# Substitutions in a nanobody designed against thioredoxin

The target is thioredoxin from Gammaproteobacteria.

Target sequence: MTNQVIKLNDQNFESLNKKDAKLVVRLWAEWCAPCQMMSPIYEQVADNLADENIIMGELNIDDFPSVAAKLAVRSIPTVVVFKNGKEINRSVGMMPAPELQALILKD

Starting nanobody, numbered sequentially along the chain: EVQLVESGGGLVQPGGSLTLSCAASGFTFSNYDMAWYRQAPGKKRELVAYIDVGGETYYMKSVKGRFTISRDNAKNSVYLQMNSLRAEDTAVYYCAAIRLEGILVYWGQGTLVTVSS

Folding the sequences together gives this model.
Amino acid sequence: MTNQVIKLNDQNFESLNKKDAKLVVRLWAEWCAPCQMMSPIYEQVADNLADENIIMGELNIDDFPSVAAKLAVRSIPTVVVFKNGKEINRSVGMMPAPELQALILKD
Amino acid sequence: EVQLVESGGGLVQPGGSLTLSCAASGFTFSNYDMAWYRQAPGKKRELVAYIDVGGETYYMKSVKGRFTISRDNAKNSVYLQMNSLRAEDTAVYYCAAIRLEGILVYWGQGTLVTVSS
């Protein structure tokens, strides 16, 4: 893989969100079948965007509920896009790779 | 009290079939997605099959074409028909009731399926 999806936790979410890059966060859980089906789509998009200044992460909401609460996540899967520490885009539910890519690249 | 009670597990030879059942109570069954998961000793629990409130189904790759999930809202039950069983299907199978909106999951206690010659 040319671009690896980073496993986020309560510590690295905060530090990565301070970097001069977009941070993309996929919120998921092991019991969420649409989340699991989205994983290969998310990995494909991460590969497609490997040369961009974009950090692709995923956060297990059962392991790190405090981060999910901070982001006011009420449904999964959810993708949240940050730039300069601020949320700029969000989408709920599964989506195909082109839509996910457009969500991430939008400013 | 929410209860999910699985049944139908047992010992079966390779190539055989089993039907698992899960009886639900304590919640409005028709409002929940339902799923079967399995866990072999020392391994992570993994999704097997998923059926949403509208009846649309999803399967893990290794069971597609062999397993069929179905639901009967009148009986508050979800089923897993398992055909062409293989040794690698040996696991404890769990029923789950899921609401993605609201991020809720309920688990059953599990039923053991052993596939052995």

All structures and changes in binding described here are computed predictions, not measurements.

## Tyrosine 50 to methionine and glycine 102 to alanine

The binder's Tyr50, in CDR2, rests on target Ala33 and Pro34, while Gly102 in CDR3 shares a backbone hydrogen bond with target Arg74. Does a candidate with both substitutions retain, exceed or fall short of the starting design's predicted binding?

It falls short. Met50 keeps the tyrosine's partners, but Ala102 loses the hydrogen bond and only grazes Arg74. That bond may need glycine's backbone freedom, though either substitution could be responsible. The starting sequence remains the working design.

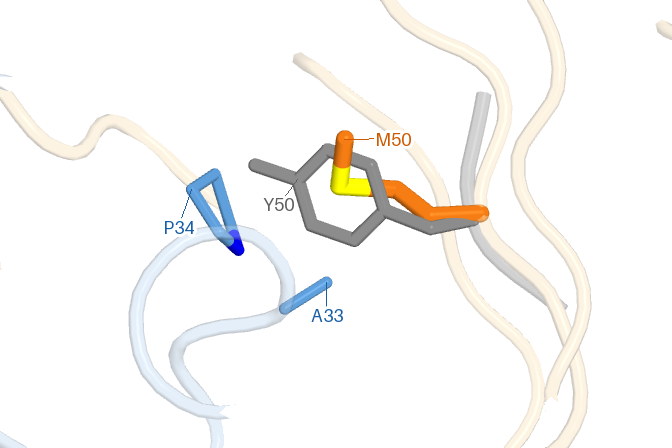
Tyrosine 50 to methionine, with the old side chain gray, the new one orange, and target Ala33 and Pro34 blue. Each close-up shows one of several predicted models, with close polar atoms joined by dashes; the text counts only contacts that most of the models share.

## Isoleucine 98 to phenylalanine

Ile98 in CDR3 lies against target Trp31. With phenylalanine here, is the binder expected to attach better?

No, it is expected to attach far less well, and Ile98 stays. The candidate cannot be placed reliably on the target, perhaps because a rigid ring is too bulky for the space beside Trp31.

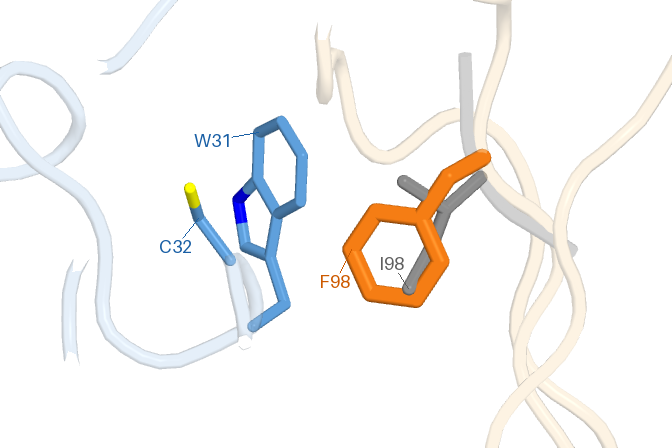
Isoleucine 98 to phenylalanine, laid onto the earlier design's pose beside target Trp31 and Cys32.

## Glutamate 101 to arginine

Glu101 in CDR3 only brushes target Arg74 and Ser75. Is arginine here predicted to be affinity-enhancing, affinity-reducing or affinity-neutral?

Affinity-neutral, in the prediction. Arg101 makes the same glancing contacts, so the side chain probably engages too little for a charge reversal to matter. The working design keeps Glu101.

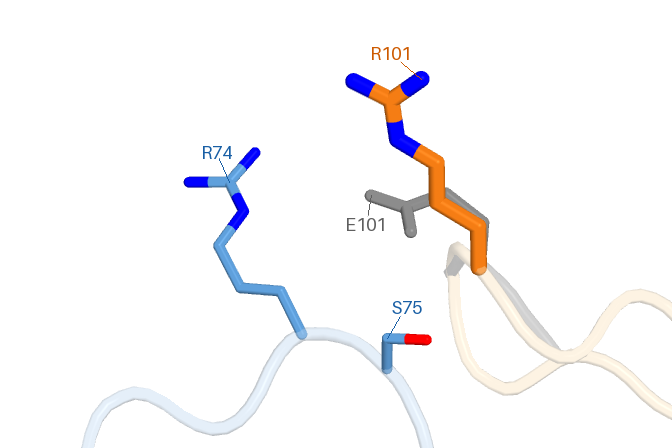
Glutamate 101 to arginine, near target Arg74 and Ser75.

## Tyrosine 50 to alanine and isoleucine 103 to valine

Tyr50 covers target Ala33 and Pro34, and Ile103 in CDR3 nestles among target Trp31, Ile61, Val73, Arg74, Ser75 and Ile76. What do these substitutions do to modelled binding?

They impair it severely and are discarded. No dependable arrangement of the complex emerges. Both shorten a contacting side chain, so lost nonpolar packing is a likely cause, although their effects cannot be separated.

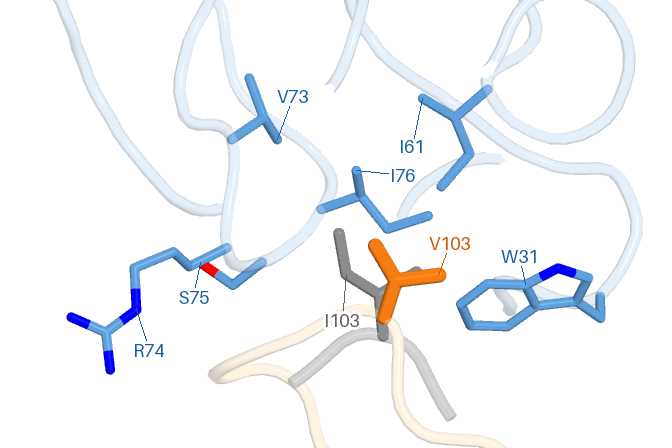
Isoleucine 103 to valine, among target Trp31, Ile61 and Val73 through Ile76.

## Tyrosine 50 to isoleucine and isoleucine 103 to glutamate

Tyr50 meets the target helix at Ala33 and Pro34, while Ile103 sits in the loop pocket that includes target Trp31, Ile61 and Ile76. Does this candidate match, exceed or fall short of the working design's predicted binding?

It falls far short and is dropped. Its placement is uncertain. Burying glutamate's charge among nonpolar groups is probably costly, and branched isoleucine may also replace a flat ring poorly.

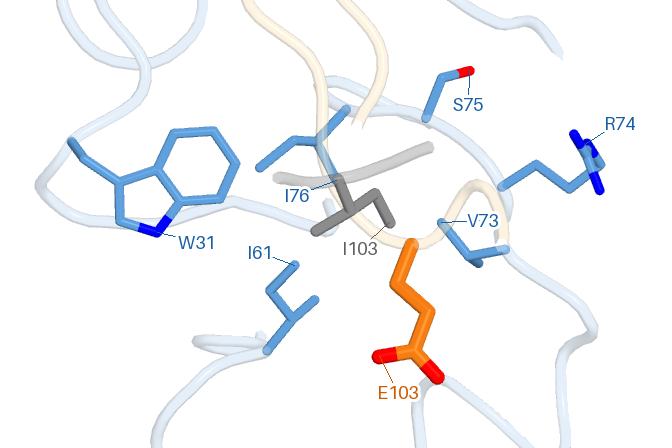
Isoleucine 103 to glutamate, among target Trp31, Ile61 and Val73 through Ile76.

## Tyrosine 59 to arginine and valine 105 to leucine

Tyr59 in CDR2 has no consistent partner on the target, whereas Val105 in CDR3 touches target Trp31. Is the binder predicted to attach better after these substitutions?

No, the prediction is weaker attachment, and neither is kept. The new contacts are too uncertain to explain this. Leucine might crowd Trp31, or arginine might unsettle CDR2.

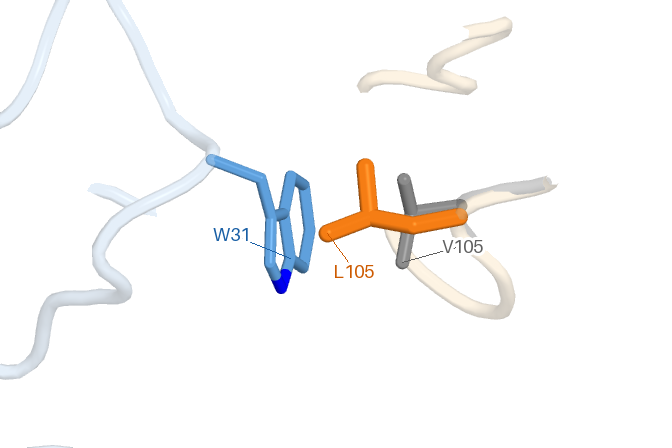
Valine 105 to leucine, superimposed on the earlier design's pose beside target Trp31.

## Tyrosine 58 to glutamate and glutamate 101 to arginine

Tyr58 in CDR2 leans on target Met37, and Glu101 skims target Arg74 and Ser75. Does the pair enhance, reduce or preserve computed affinity?

It reduces it, so the working design stands. The model does not settle on a binding geometry. Since Arg101 alone is neutral, suspicion falls on Glu58, whose carboxylate would suit a nonpolar methionine less well than a ring does.

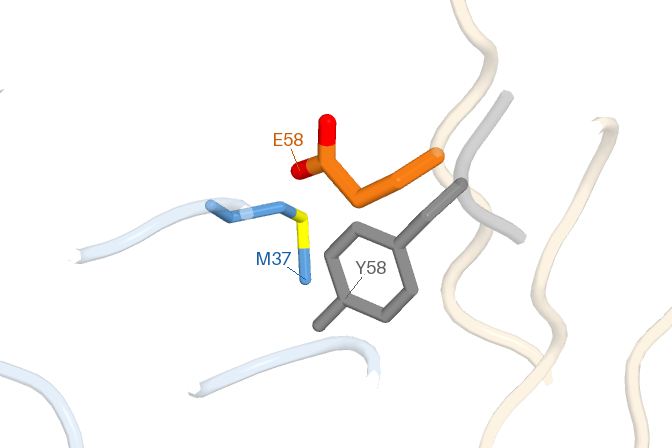
Tyrosine 58 to glutamate, beside target Met37.

## Isoleucine 103 to phenylalanine

Ile103 occupies the pocket formed by target Trp31, Ile61 and Val73 through Ile76. What does phenylalanine here do to predicted binding?

It enhances it, and Phe103 enters the working design. The ring touches the same residues and plausibly fills the pocket more fully. The gain comes despite the loss of a hydrogen bond between the binder's Leu100 backbone and target Ser75.

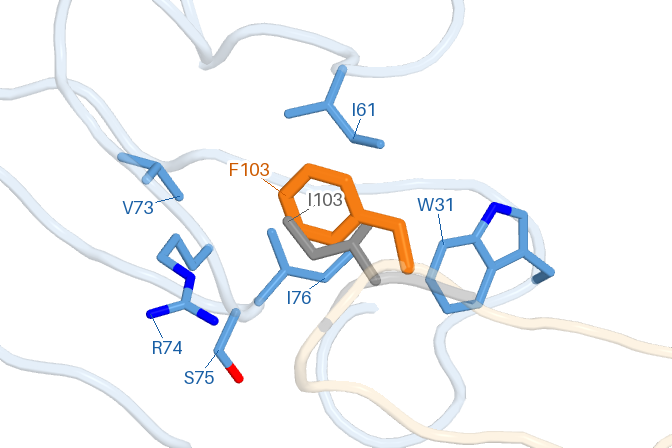
Isoleucine 103 to phenylalanine, among target Trp31, Ile61 and Val73 through Ile76.

## Tyrosine 50 to arginine and isoleucine 98 to valine

Tyr50 now spans target Ala33, Pro34 and Met37, and Ile98 still meets target Trp31. Does this candidate retain, exceed or fall short of the working design's modelled binding?

It falls short by a wide margin and is set aside. Without a trustworthy structure, the reasons are tentative: arginine brings charge to a nonpolar patch, and valine may not reach Trp31.

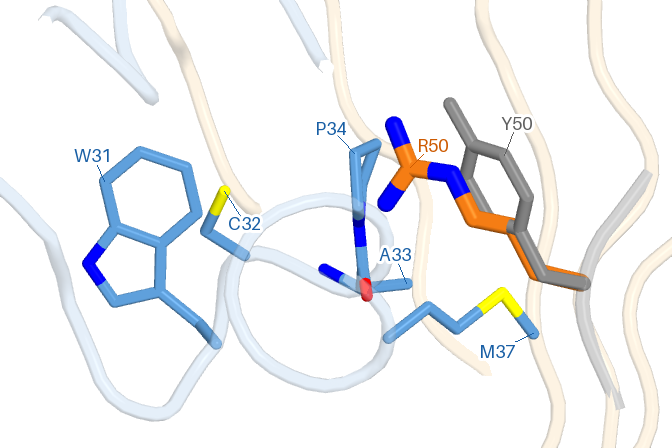
Tyrosine 50 to arginine, laid onto the earlier design's pose near target Ala33, Pro34 and Met37.

## Tyrosine 59 to arginine and glycine 102 to alanine

Tyr59 makes no lasting contact with the target, while Gly102 bonds to the backbone of target Arg74. Is this candidate expected to attach better than the working design?

No, it is expected to attach less well and is rejected. Neither new residue holds a contact, and the Arg74 bond disappears, although the binder's Tyr37 gains one to the backbone of target Glu30. Both Ala102 candidates lose the Arg74 bond, which suggests a need for glycine, but Arg59 also appears in an earlier unfavorable pair.

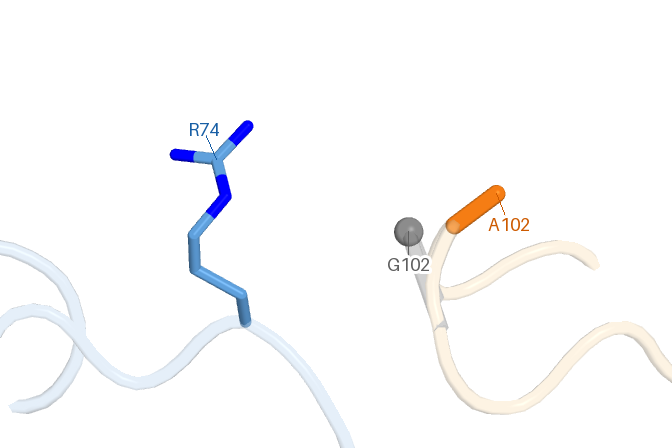
Glycine 102 to alanine, beside target Arg74.

## Tyrosine 58 to glutamine and valine 105 to aspartate

Tyr58 contacts target Met37, and Val105 contacts target Trp31. In the model, are these substitutions affinity-enhancing, affinity-reducing or affinity-neutral?

They are modelled as strongly affinity-reducing, and neither carries forward. The candidate has no well-defined position on the target. Both put polar groups against nonpolar surfaces, and a charge beside Trp31 may be especially costly.

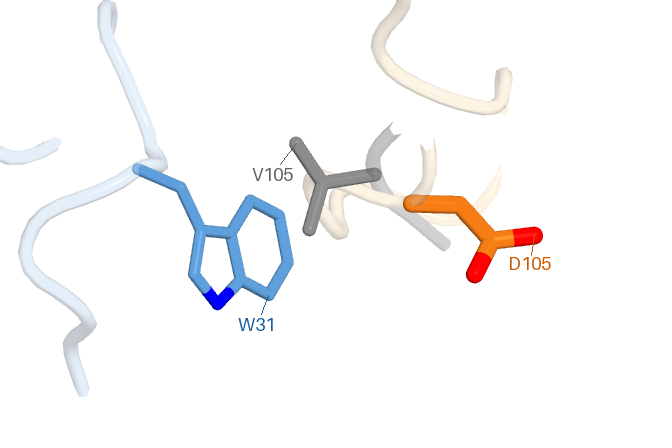
Valine 105 to aspartate, superimposed on the earlier design's pose beside target Trp31.

## Leucine 104 to valine

Leu104 in CDR3 makes only faint contact with target Trp31. What does valine here do to computed binding?

It impairs it greatly, so Leu104 stays. The complex becomes uncertain, and so faint a contact does not explain the loss. Valine branches next to the backbone and might distort the loop that presents Phe103.

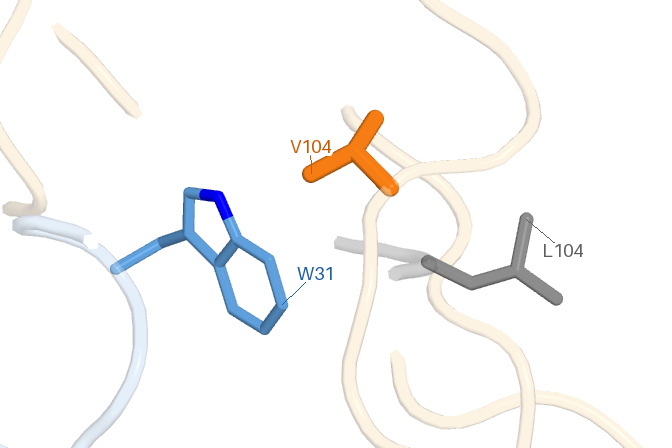
Leucine 104 to valine, near target Trp31.

## Leucine 100 to tyrosine and phenylalanine 103 to leucine

Leu100 in CDR3 sits against target Cys32 and Pro34, and Phe103 fills the pocket beside target Trp31. Does the candidate's predicted binding equal, exceed or fall short of the working design's?

It falls far short, and both substitutions are dropped. No reliable contacts can be assigned. Leucine may underfill the pocket, tyrosine may crowd Pro34, or both may contribute.

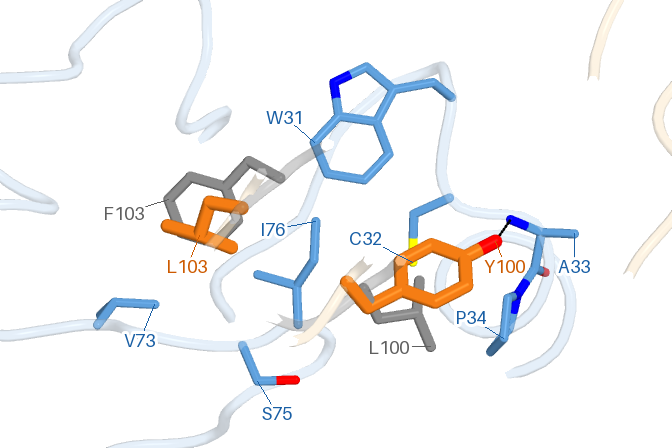
Phenylalanine 103 to leucine and leucine 100 to tyrosine, near target Trp31 through Pro34, Val73, Ser75 and Ile76.

## Glutamate 101 to arginine and leucine 104 to arginine

Glu101 lightly touches target Arg74 and Ser75, as Leu104 does target Trp31. With arginine at both positions, is the binder predicted to attach better?

Yes, it is predicted to attach better, and both join the working design. Their own contacts stay marginal and do not explain the gain. In the binder's framework, Tyr37 gains a hydrogen bond to the backbone of target Glu30, and Leu47 reaches target Gln36, suggesting a subtle change in seating. Arg101 alone is neutral in the starting design, which hints at Arg104 or the combination without isolating either.

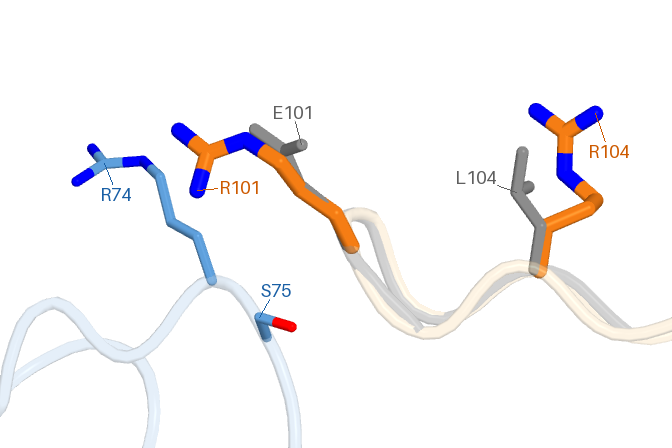
Glutamate 101 to arginine and leucine 104 to arginine, with target Arg74 and Ser75.

## Aspartate 33 to leucine and isoleucine 98 to glutamine

The binder's Asp33, in CDR1, has no regular target partner, and Ile98 lies against target Trp31. Is this pair expected to raise, lower or preserve affinity?

It is expected to raise it, and both substitutions are kept. Leu33 meets target Pro34, while Gln98 touches target Trp31 and Cys32 and hydrogen-bonds to the backbone of Trp31 and Ala33. The binder's Leu100 also reaches Trp31. Meanwhile Tyr37 gives up its bond to Glu30 and its packing against Trp31, and Leu47 loses contact with target Met37. The added nonpolar cover and the amide's bonds probably outweigh these losses, though neither substitution can be credited alone.

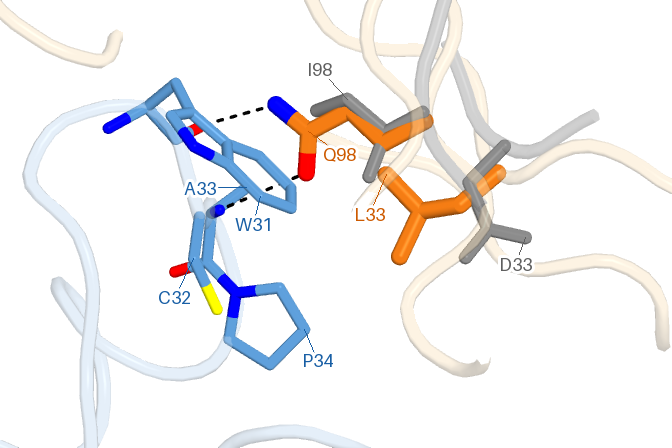
Isoleucine 98 to glutamine and aspartate 33 to leucine, with target Trp31, Cys32, Ala33 and Pro34.

## Leucine 100 to aspartate

Leu100 now lies against target Trp31 and Pro34. What does aspartate here do to modelled binding?

It impairs it, and Leu100 remains. Asp100 leaves both partners and merely grazes target Ser75, while Gln98 loses its bond to the Trp31 backbone. A short, charged side chain apparently cannot replace leucine against these rings.

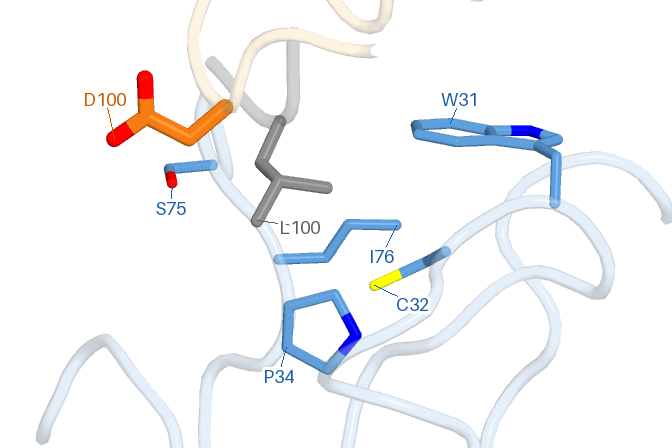
Leucine 100 to aspartate, near target Trp31, Cys32, Pro34, Ser75 and Ile76.

## Alanine 35 to serine

The binder's Ala35, in CDR1, just reaches target Ala33. Does the serine candidate retain, exceed or fall short of the working design's predicted binding?

It falls short, and Ala35 stays. Ser35 makes the same slight contact, while the binder's Leu100 shifts from target Trp31 to Cys32. The hydroxyl may disturb nearby packing, but the contacts give no firm explanation.

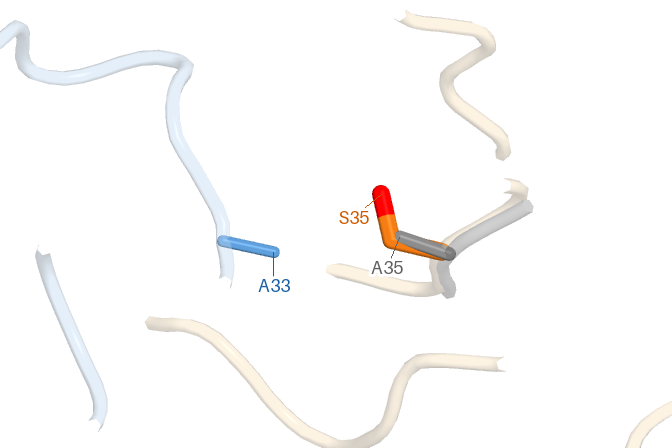
Alanine 35 to serine, beside target Ala33.

## What the predictions favor against thioredoxin

The best design carries Leu33, Gln98, Arg101, Phe103 and Arg104. It is predicted to bind far better than the starting nanobody, through a confidently modelled interface.

Final sequence: EVQLVESGGGLVQPGGSLTLSCAASGFTFSNYLMAWYRQAPGKKRELVAYIDVGGETYYMKSVKGRFTISRDNAKNSVYLQMNSLRAEDTAVYYCAAQRLRGFRVYWGQGTLVTVSS

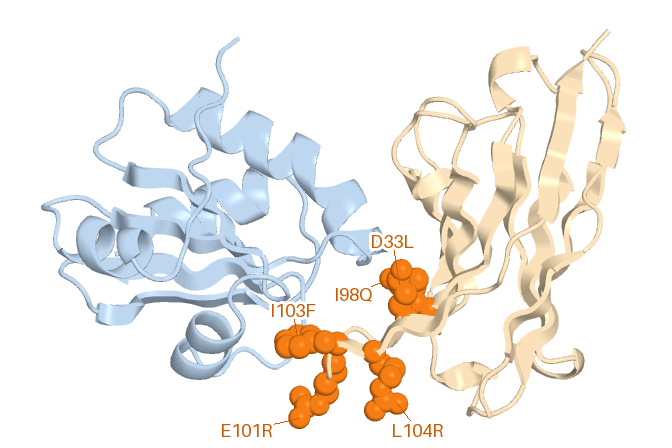
The whole final complex, with the target pale blue, the binder pale orange and side chains that differ from the start as orange spheres.

The predictions favor a binder that surrounds target Trp31 with nonpolar side chains, here Leu100, Phe103, Val105 and framework Trp107. At position 103, phenylalanine suits the pocket reaching to target Ile61 and Ile76 better than isoleucine does. The favored hydrogen bonds go to the target's backbone: Gln98 and Tyr37 to Trp31 and Ala33, and Gly102 to Arg74.

The target helix from Ala33 to Met37 appears to prefer hydrophobic or aromatic cover, supplied by the binder's Leu33, Leu47, Tyr50 and Met60, with Tyr58 now resting on target Met94. Arginines are accommodated at the edge, at positions 101 and 104.

The predictions argue against phenylalanine at binder position 98, aspartate at 100, serine at 35 and valine at 104, even though the last two positions hardly meet the target. Less certainly, because the substitutions come in pairs, they also favor keeping Gly102 and the rings at 50 and 58, and avoiding smaller side chains at 103 or acidic ones at 103 and 105.